# A nanobody against a DUF5678 domain, side chain by side chain

A glutamate projects from a helix on this target, a negative charge right beside a pair of leucines. Nearby lie a hydrophobic stretch of strand and loops carrying lysine and arginine. The target is a DUF5678 domain-containing protein from a candidate division TA06 bacterium, and the sequence may be just one domain of it.

Target: MAKPTTTKIPGALLDELTAASIDDPKWLAENYSALVRRYPDQFVAVFNKKVVGSHRDISELMRLVDRRLPRVSKLVSTEYLTSKKATVIL

Starting nanobody: EVQLVESGGGLVRAGGSLRLSCAASLRTSTYDIIIMGWFRQDPGKEREFVAAIRWNSGYTSYPDSVKGRFTISKDNARNAVYLQMNNLKPEDTAVYYCAVLAYSDSGSPPEVYWGQGTQVTVSS

The two are predicted to dock like this:
């Protein structure tokens, strides 16, 4: 019978996870507008093309990420999502 | 909480084929699978990576020892993966374990869940 267990992530899966995370900054940029609509005026942390945390305070966000993604928290991509329109300076 | 149901192991002659199946049973829709895969283990040795599929992208990965012979595939609707094993060799004899790396809910770290294993025996 298969059972749910908490175990260390095997090195091979960590390697796959690291490779998957390399594209997260690009994914975040490509999805910025949609993310702003869902998480306006706050930081988000993205991991494997998913939002894994959001918070107005970057220090609190990183605390959440460290708790949720032990051993791999350094792989997240973070960004501040502003609902304000950018001012163009020429 | 994730439960894994494995099937498809058995005895096969060298050069033969076998197809393993593994379905993940998730308690809630808030579980997100990150990676599903297969490992195998000989008695007295550590588990050896065999195949993985990244759930969102569908990218697959294999070690050189099985590349070209084994194919992992997925069924998103069933939260299931399959391992097609072709041109089996006696060296492929092992207990095969399904593994799921999943994000279980808000505030919980991603965890690896293992099946009970299924025996694959390849005779000469």
């Amino acid at each position: 019978m298969a059972k749910p267990t908490t175990t260390k992530i095997p090195g091979a899966l960590l390697d796959e996870l690291t490779a998957a995370s390399i594209d997260d900054p690009k994914w975040l940029a490509e999805n910025y507008s949609a993310l702003v609509r869902r998480y306006p005026d706050q930081f988000v942390a993205v991991f494997n093309k998913k939002v894994v945390g959001s918070h107005r305070d970057i220090s609190e966000l990183m605390r959440l990420v460290d708790r949720r993604l032990p051993r791999v928290s350094k792989l997240v991509s973070t960004e501040y999502l502003t609902s304000k329109k950018a001012t163009v300076i020429l | 909480e994730v439960q894994l149901v494995e099937s498809g192991g058995g005895l096969v002659r060298a050069g033969g084929s076998l197809r393993l199946s593994c379905a993940a049973s998730l308690r809630t829709s808030t579980y997100d699978i990150i990676i599903m895969g297969w490992f195998r283990q000989d008695p007295g040795k550590e588990r050896e990576f065999v195949a993985a599929i990244r759930w969102n992208s569908g990218y697959t990965s294999y070690p050189d020892s099985v590349k070209g012979r084994f194919t992992i595939s997925k069924d998103n609707a069933r939260n299931a993966v399959y391992l097609q094993m072709n041109n089996l060799k006696p060296e492929d004899t092992a207990v095969y374990y399904c593994a799921v790396l999943a994000y279980s809910d808000s505030g919980s770290p991603p965890e690896v869940y293992w099946g009970q294993g299924t025996q694959v025996t390849v005779s000469s």

Every structure and outcome here is an in silico prediction, and none has been measured. Numbering runs sequentially along each chain, with no antibody scheme.

The glutamate is the target's E16, flanked by L13 and L17. The nanobody's CDR2 loop faces E16, CDR1 meets L17, N48 and K50, and CDR3 spans from I9 to R68 and L69. In each trial, a script mutates the incumbent, the best design so far. Mutated residues always belong to the binder, and their contact partners to the target.

## CDR3 at the target's I9 and L17

What happens with L101→H and D105→E? Binder L101 rests against target I9 and L17, while D105 only grazes R68. The pair underperforms the starting design in silico, and the model cannot place it reliably. A polar histidine may suit those greasy neighbors poorly, though the mutations cannot be separated.

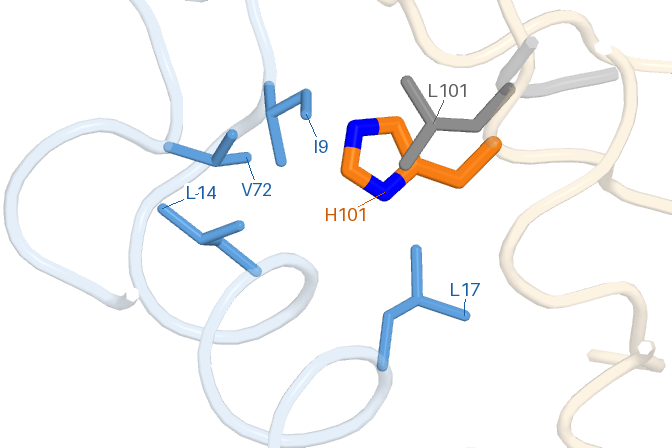
L101→H near target I9, L14, L17 and V72, with the old side chain in gray, the new one in orange and target residues in blue. These views use one predicted model apiece and draw its polar contacts as dashes; the description keeps to bonds found in a majority of the models.

How about L101→V alone, at the same spot against I9 and L17? It scores level with the starting design, which remains the incumbent. Valine keeps L17 and trades I9 for L13, suggesting that hydrophobic character matters more here than exact shape.

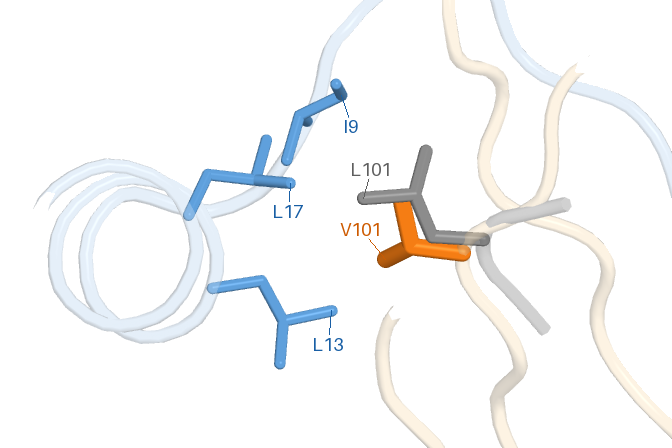
L101→V with target I9, L13 and L17.

## CDR2 along the E16 helix, CDR3 at R68

What do R54→Y, S106→Y and S108→N do together? Binder R54 forms a salt bridge with E16 and lies against A19 and A20. S106 has no lasting partner, and S108 brushes R68. The variant is predicted to bind worse. No dependable pose emerges, so contacts cannot explain the loss.

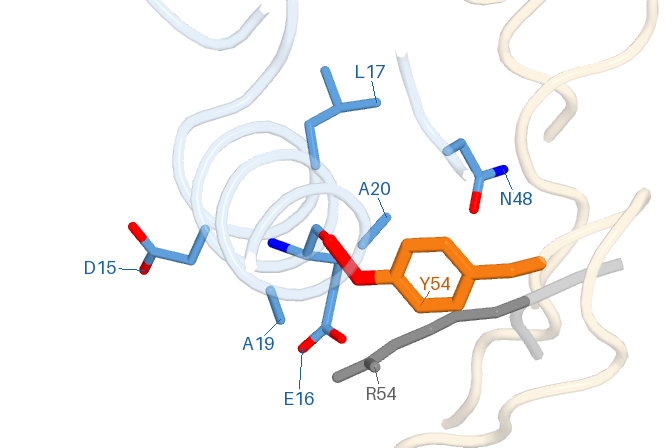
R54→Y beside target D15, E16, L17, A19, A20 and N48.

And R54→S with Y103→F? The arginine is again the one paired with E16, and the tyrosine leans on target R68. This design outperforms the incumbent by a wide margin in silico, and both mutations carry forward.

S54 hydrogen-bonds to E16, including through backbone, and binder Y59 settles onto A19. F103 keeps R68 and adds V52 and L69. Plausibly the small serine lets CDR2 sit closer to the helix, while a ring without a hydroxyl better suits a hydrophobic patch. Neither mutation can claim the gain alone.

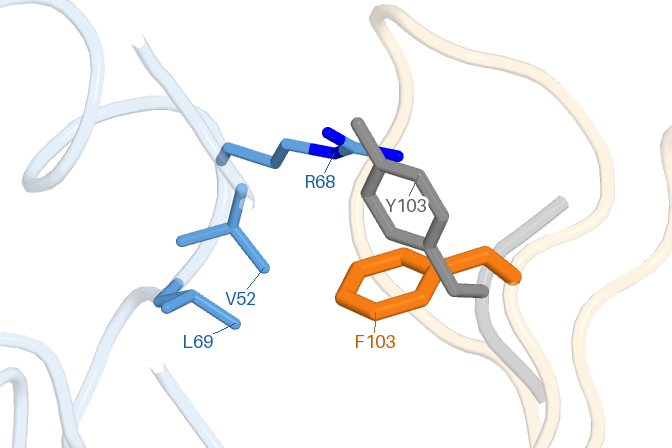
Y103→F with target V52, R68 and L69.

What does S57→E do, at a serine that lightly touches target A20 and K49? It scores far below the incumbent, and the model finds no convincing arrangement. Although lysine is a natural partner for glutamate, the target's D24 is also close, and repulsion is one possible cause.

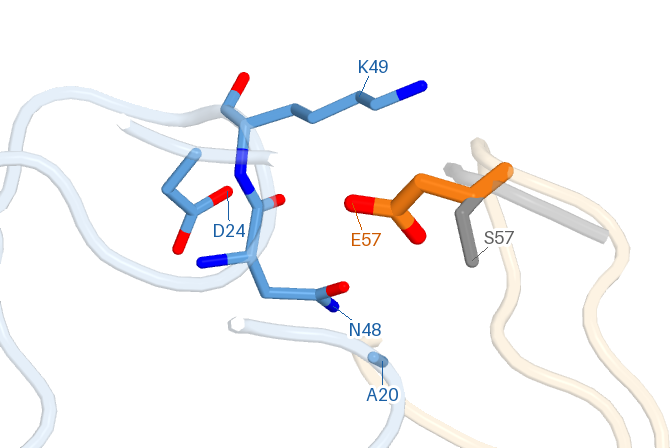
S57→E, laid onto the earlier design's pose, near target A20, D24, N48 and K49.

What follows from S54→R with S106→H? Binder S54 hydrogen-bonds to E16, and S106 skims R68. Predicted binding is much worse. The salt bridge to E16 returns, but Y59 leaves A19 and F103 leaves L69, while H106 finds no steady partner. Arginine's bulk may cost more than its charge earns, although the histidine could share the blame.

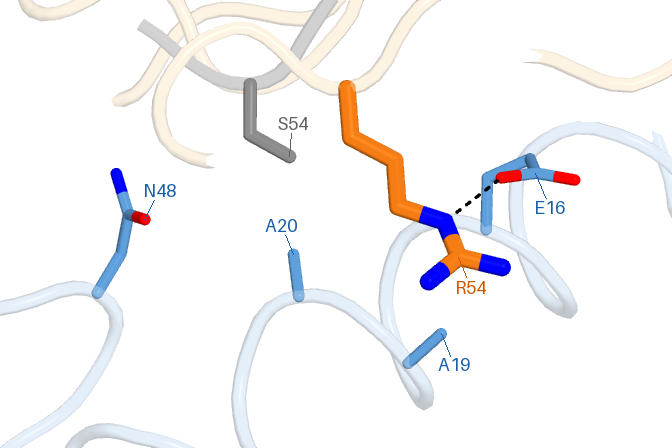
S54→R with target E16, A19, A20 and N48.

Does T60→R matter, at a threonine on the fringe of E16? It ties with the incumbent in silico and is not kept. The arginine only brushes E16 too, so the added charge apparently goes unused.

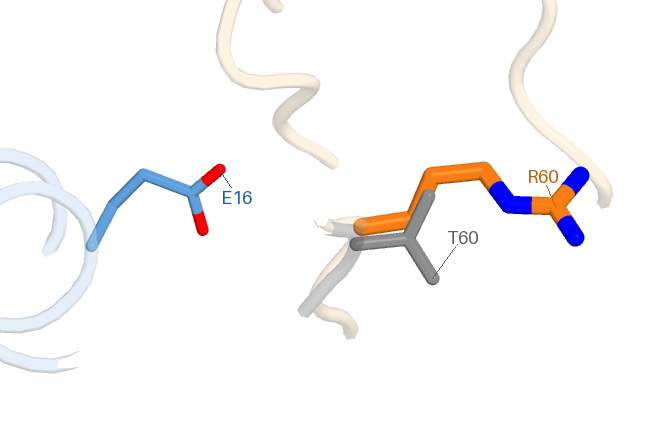
T60→R near target E16.

## CDR3 around R68 and L69

How do F103→V and S108→D fare? Binder F103 covers target V52, R68 and L69, and S108 just reaches R68. The pair is predicted to bind worse. V103 retains only a glancing contact with R68, and D108 approaches R67 and R68 without forming a salt bridge. Valine is probably too short for the patch, and the acid offers little in return.

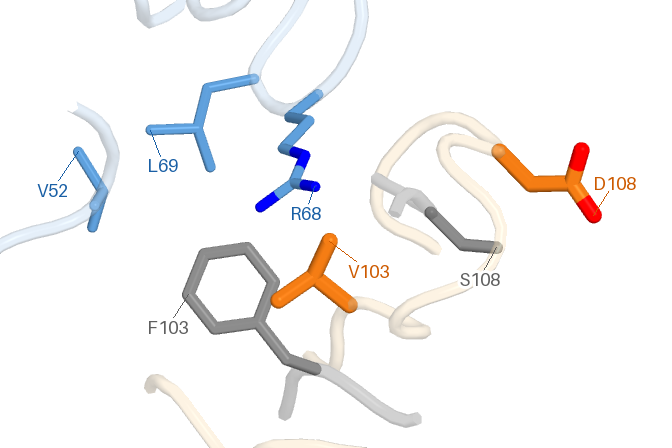
F103→V and S108→D, with target V52, R68 and L69.

What about P110→L, where the proline sits against target L69? It outperforms the incumbent in silico and takes its place. L110 keeps L69, reaches F47 and makes a backbone-to-backbone hydrogen bond with R68. Binder S108 also gains a backbone hydrogen bond to R68, though V112 loses I9. Unlike proline, leucine has a backbone NH to donate, so this single mutation likely helps through both main chain and side chain.

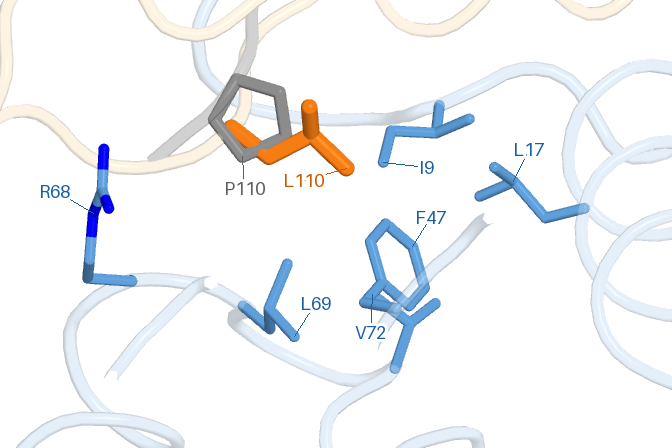
P110→L among target I9, L17, F47, R68, L69 and V72.

What comes of F103→I, P109→Y and L110→F? These binder residues line one region: F103 on V52, R68 and L69, P109 on R68 and P70, and L110 on F47, R68 and L69. The variant scores far below the incumbent.

The pose shifts. I103 holds only L69, Y109 turns to K3, and F110 moves to I9, L17, R71 and V72. Across the interface, S54 loses its backbone hydrogen bond to E16. The new rings may be too large for the original fit.

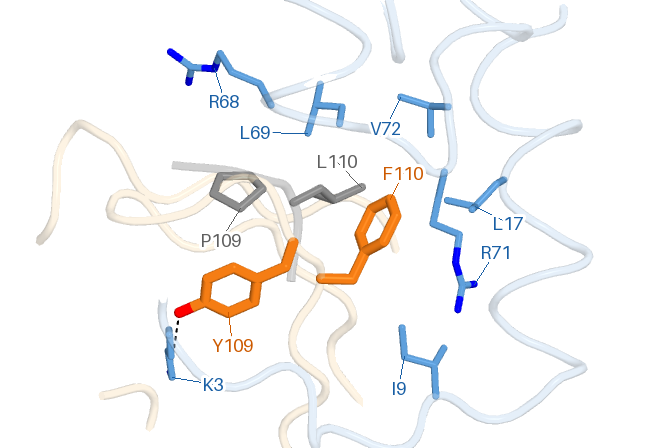
L110→F and P109→Y, with target K3, I9, L17, R68, L69, R71 and V72.

## The edges of CDR2 and CDR3

Where do Y59→F, T60→R and P109→D lead? Binder Y59 lies on E16 and A19, T60 grazes E16, and P109 rests on R68 and P70. The design underperforms badly in silico. F59 and R60 keep the old contacts, but D109 makes only faint contact with R67 and R68, and F103 slips off V52. Since T60→R was neutral earlier, suspicion falls on the other mutations, particularly the loss of a proline that may shape the loop.

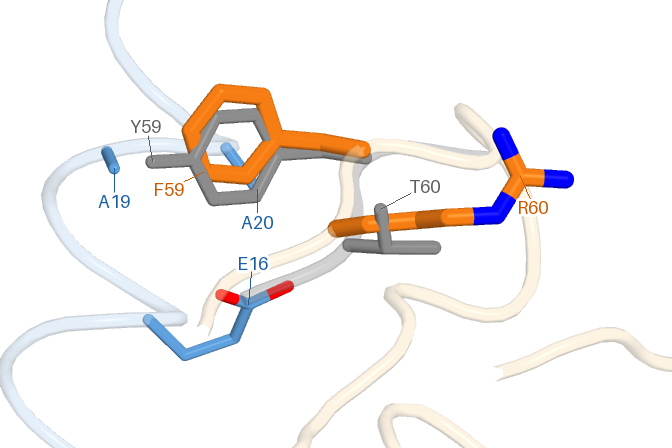
Y59→F and T60→R near target E16, A19 and A20.

What is the effect of L101→D, E111→S and Y113→Q? Only L101 has steady partners, target I9 and L17. The variant is predicted to bind far worse and yields no trustworthy pose. Burying a charge against hydrocarbon is the likeliest problem, consistent with histidine faring poorly here and valine holding level.

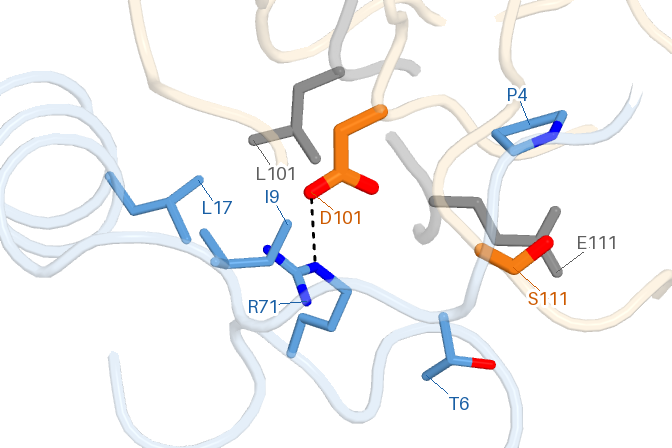
L101→D and E111→S, with target P4, T6, I9, L17 and R71.

How does the model treat I35→V, I53→K and S57→Y? Binder I35 meets E16 and L17, I53 brushes E16, and S57 now leans on target K49. The variant scores about the same, and the incumbent stays.

Y57 spreads over A20, D23, D24, N48 and K49, hydrogen-bonding to the aspartates. V35 adds L13, and K53 stays peripheral. But S54 loses a hydrogen bond to E16, and Y59 moves from E16 and A19 to A20 and D23. Gains at the rim may simply cancel losses around E16.

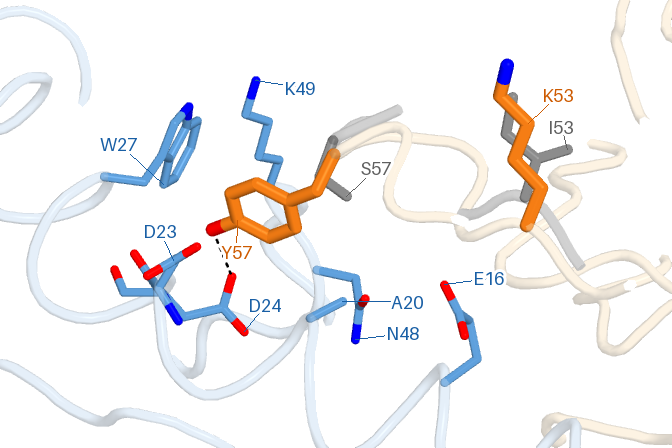
S57→Y and I53→K, with target E16, A20, D23, D24, W27, N48 and K49.

## CDR1 and the loops around it

What happens with I35→V and S106→L? Binder I35 touches E16 and L17, and in this incumbent S106 has a backbone hydrogen bond to R68. The pair scores below the incumbent. V35 keeps the same partners, but L106 has no stable contact and L110 loses F47, while V112 regains I9. The cost may come from loosening CDR3 near R68.

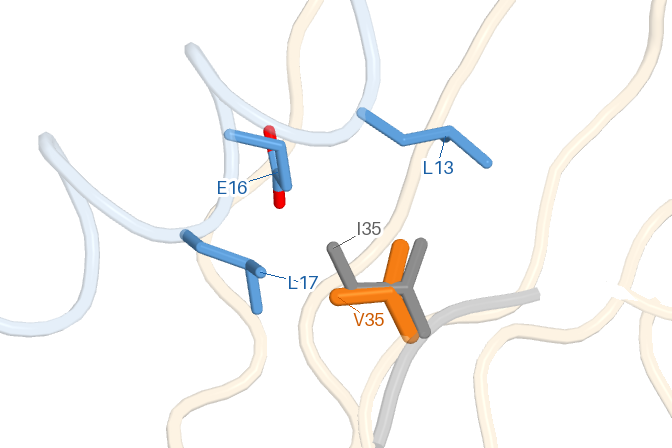
I35→V with target L13, E16 and L17.

What about F103→L with Y113→S? Binder F103 spans V52, R68 and L69, while Y113 has no regular partner. Predicted binding is worse. L103 keeps V52 and R68 but misses L69. S108 and P109 let go of R68, although S104 gains a backbone hydrogen bond to it. Like valine and isoleucine, leucine seems unable to cover what the flat ring covers, though each came with other mutations.

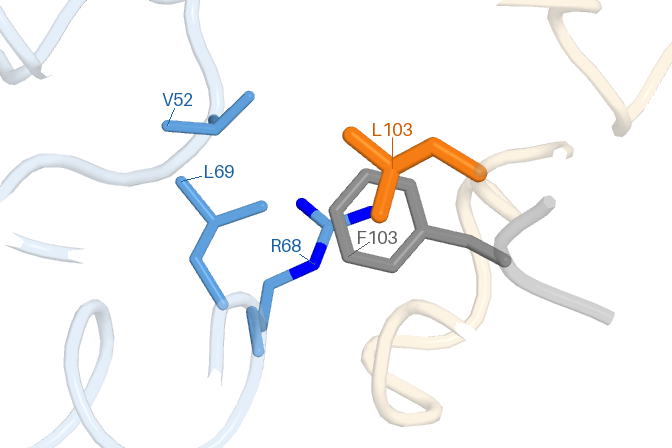
F103→L with target V52, R68 and L69.

How do S54→Y, N56→Y and S108→E turn out? All replace hydrogen-bonding residues: binder S54 bonds to E16, N56 to the backbone of N48, and S108 to R68 through backbone. The variant underperforms heavily in silico, with no reliable placement on the target. The cause is uncertain, but the tyrosines may crowd a closely fitting CDR2.

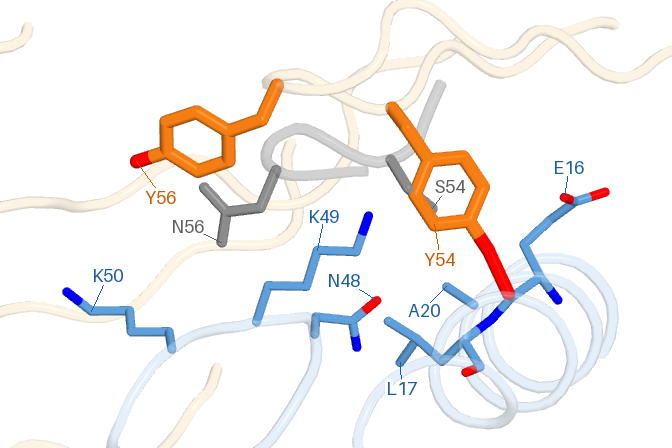
S54→Y and N56→Y near target E16, L17, A20, N48, K49 and K50.

What if I34→F joins I35→V and S106→L? Binder I34 now touches only N48, I35 meets E16 and L17, and S106 has its backbone bond to R68. This design is predicted to bind better and becomes the incumbent, carrying all three mutations.

F34 nestles among target L17, F47, N48, K50 and V52. V35 keeps its partners, L106 merely grazes R68, and L110 again loses F47. The other two mutations underperformed on the same parent, so the credit goes to I34→F. Its ring probably fills a hollow between helix and strands that isoleucine leaves partly empty.

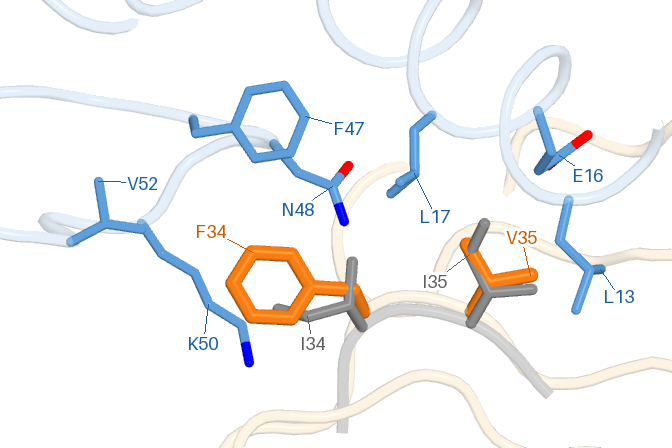
I34→F and I35→V, with target L13, E16, L17, F47, N48, K50 and V52.

What results from S57→D, F103→E and V112→T? Binder S57 rests on K49, F103 on V52, R68 and L69, and V112 on I9 and P10. The variant scores far below the incumbent.

D57 forms a salt bridge with K49, and both E103 and binder D32 pair with R68. Yet E103 gives up V52 and L69, T112 gives up I9, and D105 and S108 lose their backbone hydrogen bonds to R68. Exposed salt bridges compete with water and seem a poor exchange for buried hydrophobic surface.

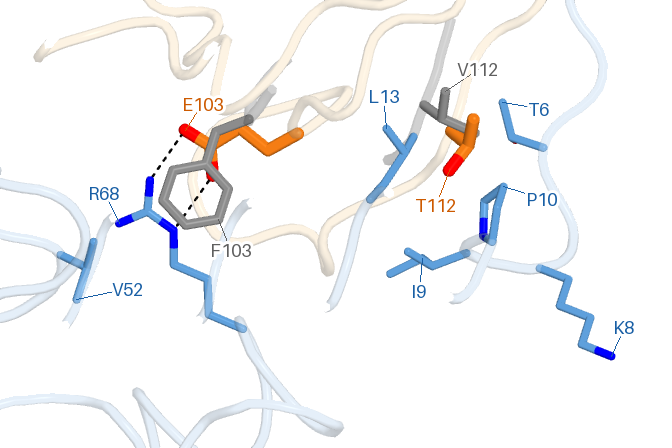
V112→T and F103→E, with target T6, K8, I9, P10, L13, V52 and R68.

## The whole interface

The best design carries I34→F, I35→V, R54→S, Y103→F, S106→L and P110→L. It is predicted to bind far better than the starting nanobody, with a confidently modelled interface.

Final nanobody: EVQLVESGGGLVRAGGSLRLSCAASLRTSTYDIFVMGWFRQDPGKEREFVAAISWNSGYTSYPDSVKGRFTISKDNARNAVYLQMNNLKPEDTAVYYCAVLAFSDLGSPLEVYWGQGTQVTVSS

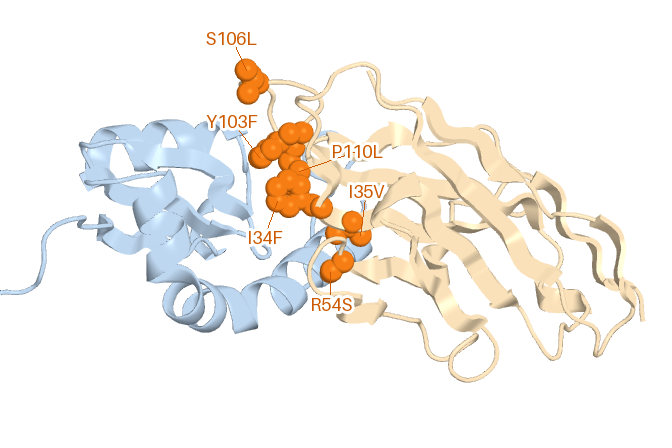
The final complex, with the target in pale blue, the binder in pale orange and side chains that differ from the start as orange spheres.

The predictions favor a hydrophobic center. That means phenylalanine at binder position 34, against target L17, F47 and V52, and another at 103, across V52, R68 and L69. Position 101 suits leucine or valine. Leucine at 110 supplies packing on L69 and a backbone bond to R68. Binder V112, F39, F49 and W114 cover the target's stretch from I9 to L13, though the framework residues among them go untested.

Around the target's charges, the predictions mostly favor hydrogen bonds: binder S54 and S61 at E16, N56 at the backbone of N48 and K49, and backbone bonds between CDR3 and R67 and R68. Binder D32 keeps its salt bridge to K50, but no design that adds one comes out ahead.

The changes to avoid are an acid at binder position 57 and, on the evidence of combined mutations, bulk at 54, polar or charged residues at 101, aliphatic or acidic replacements at 103, and the loss of proline at 109.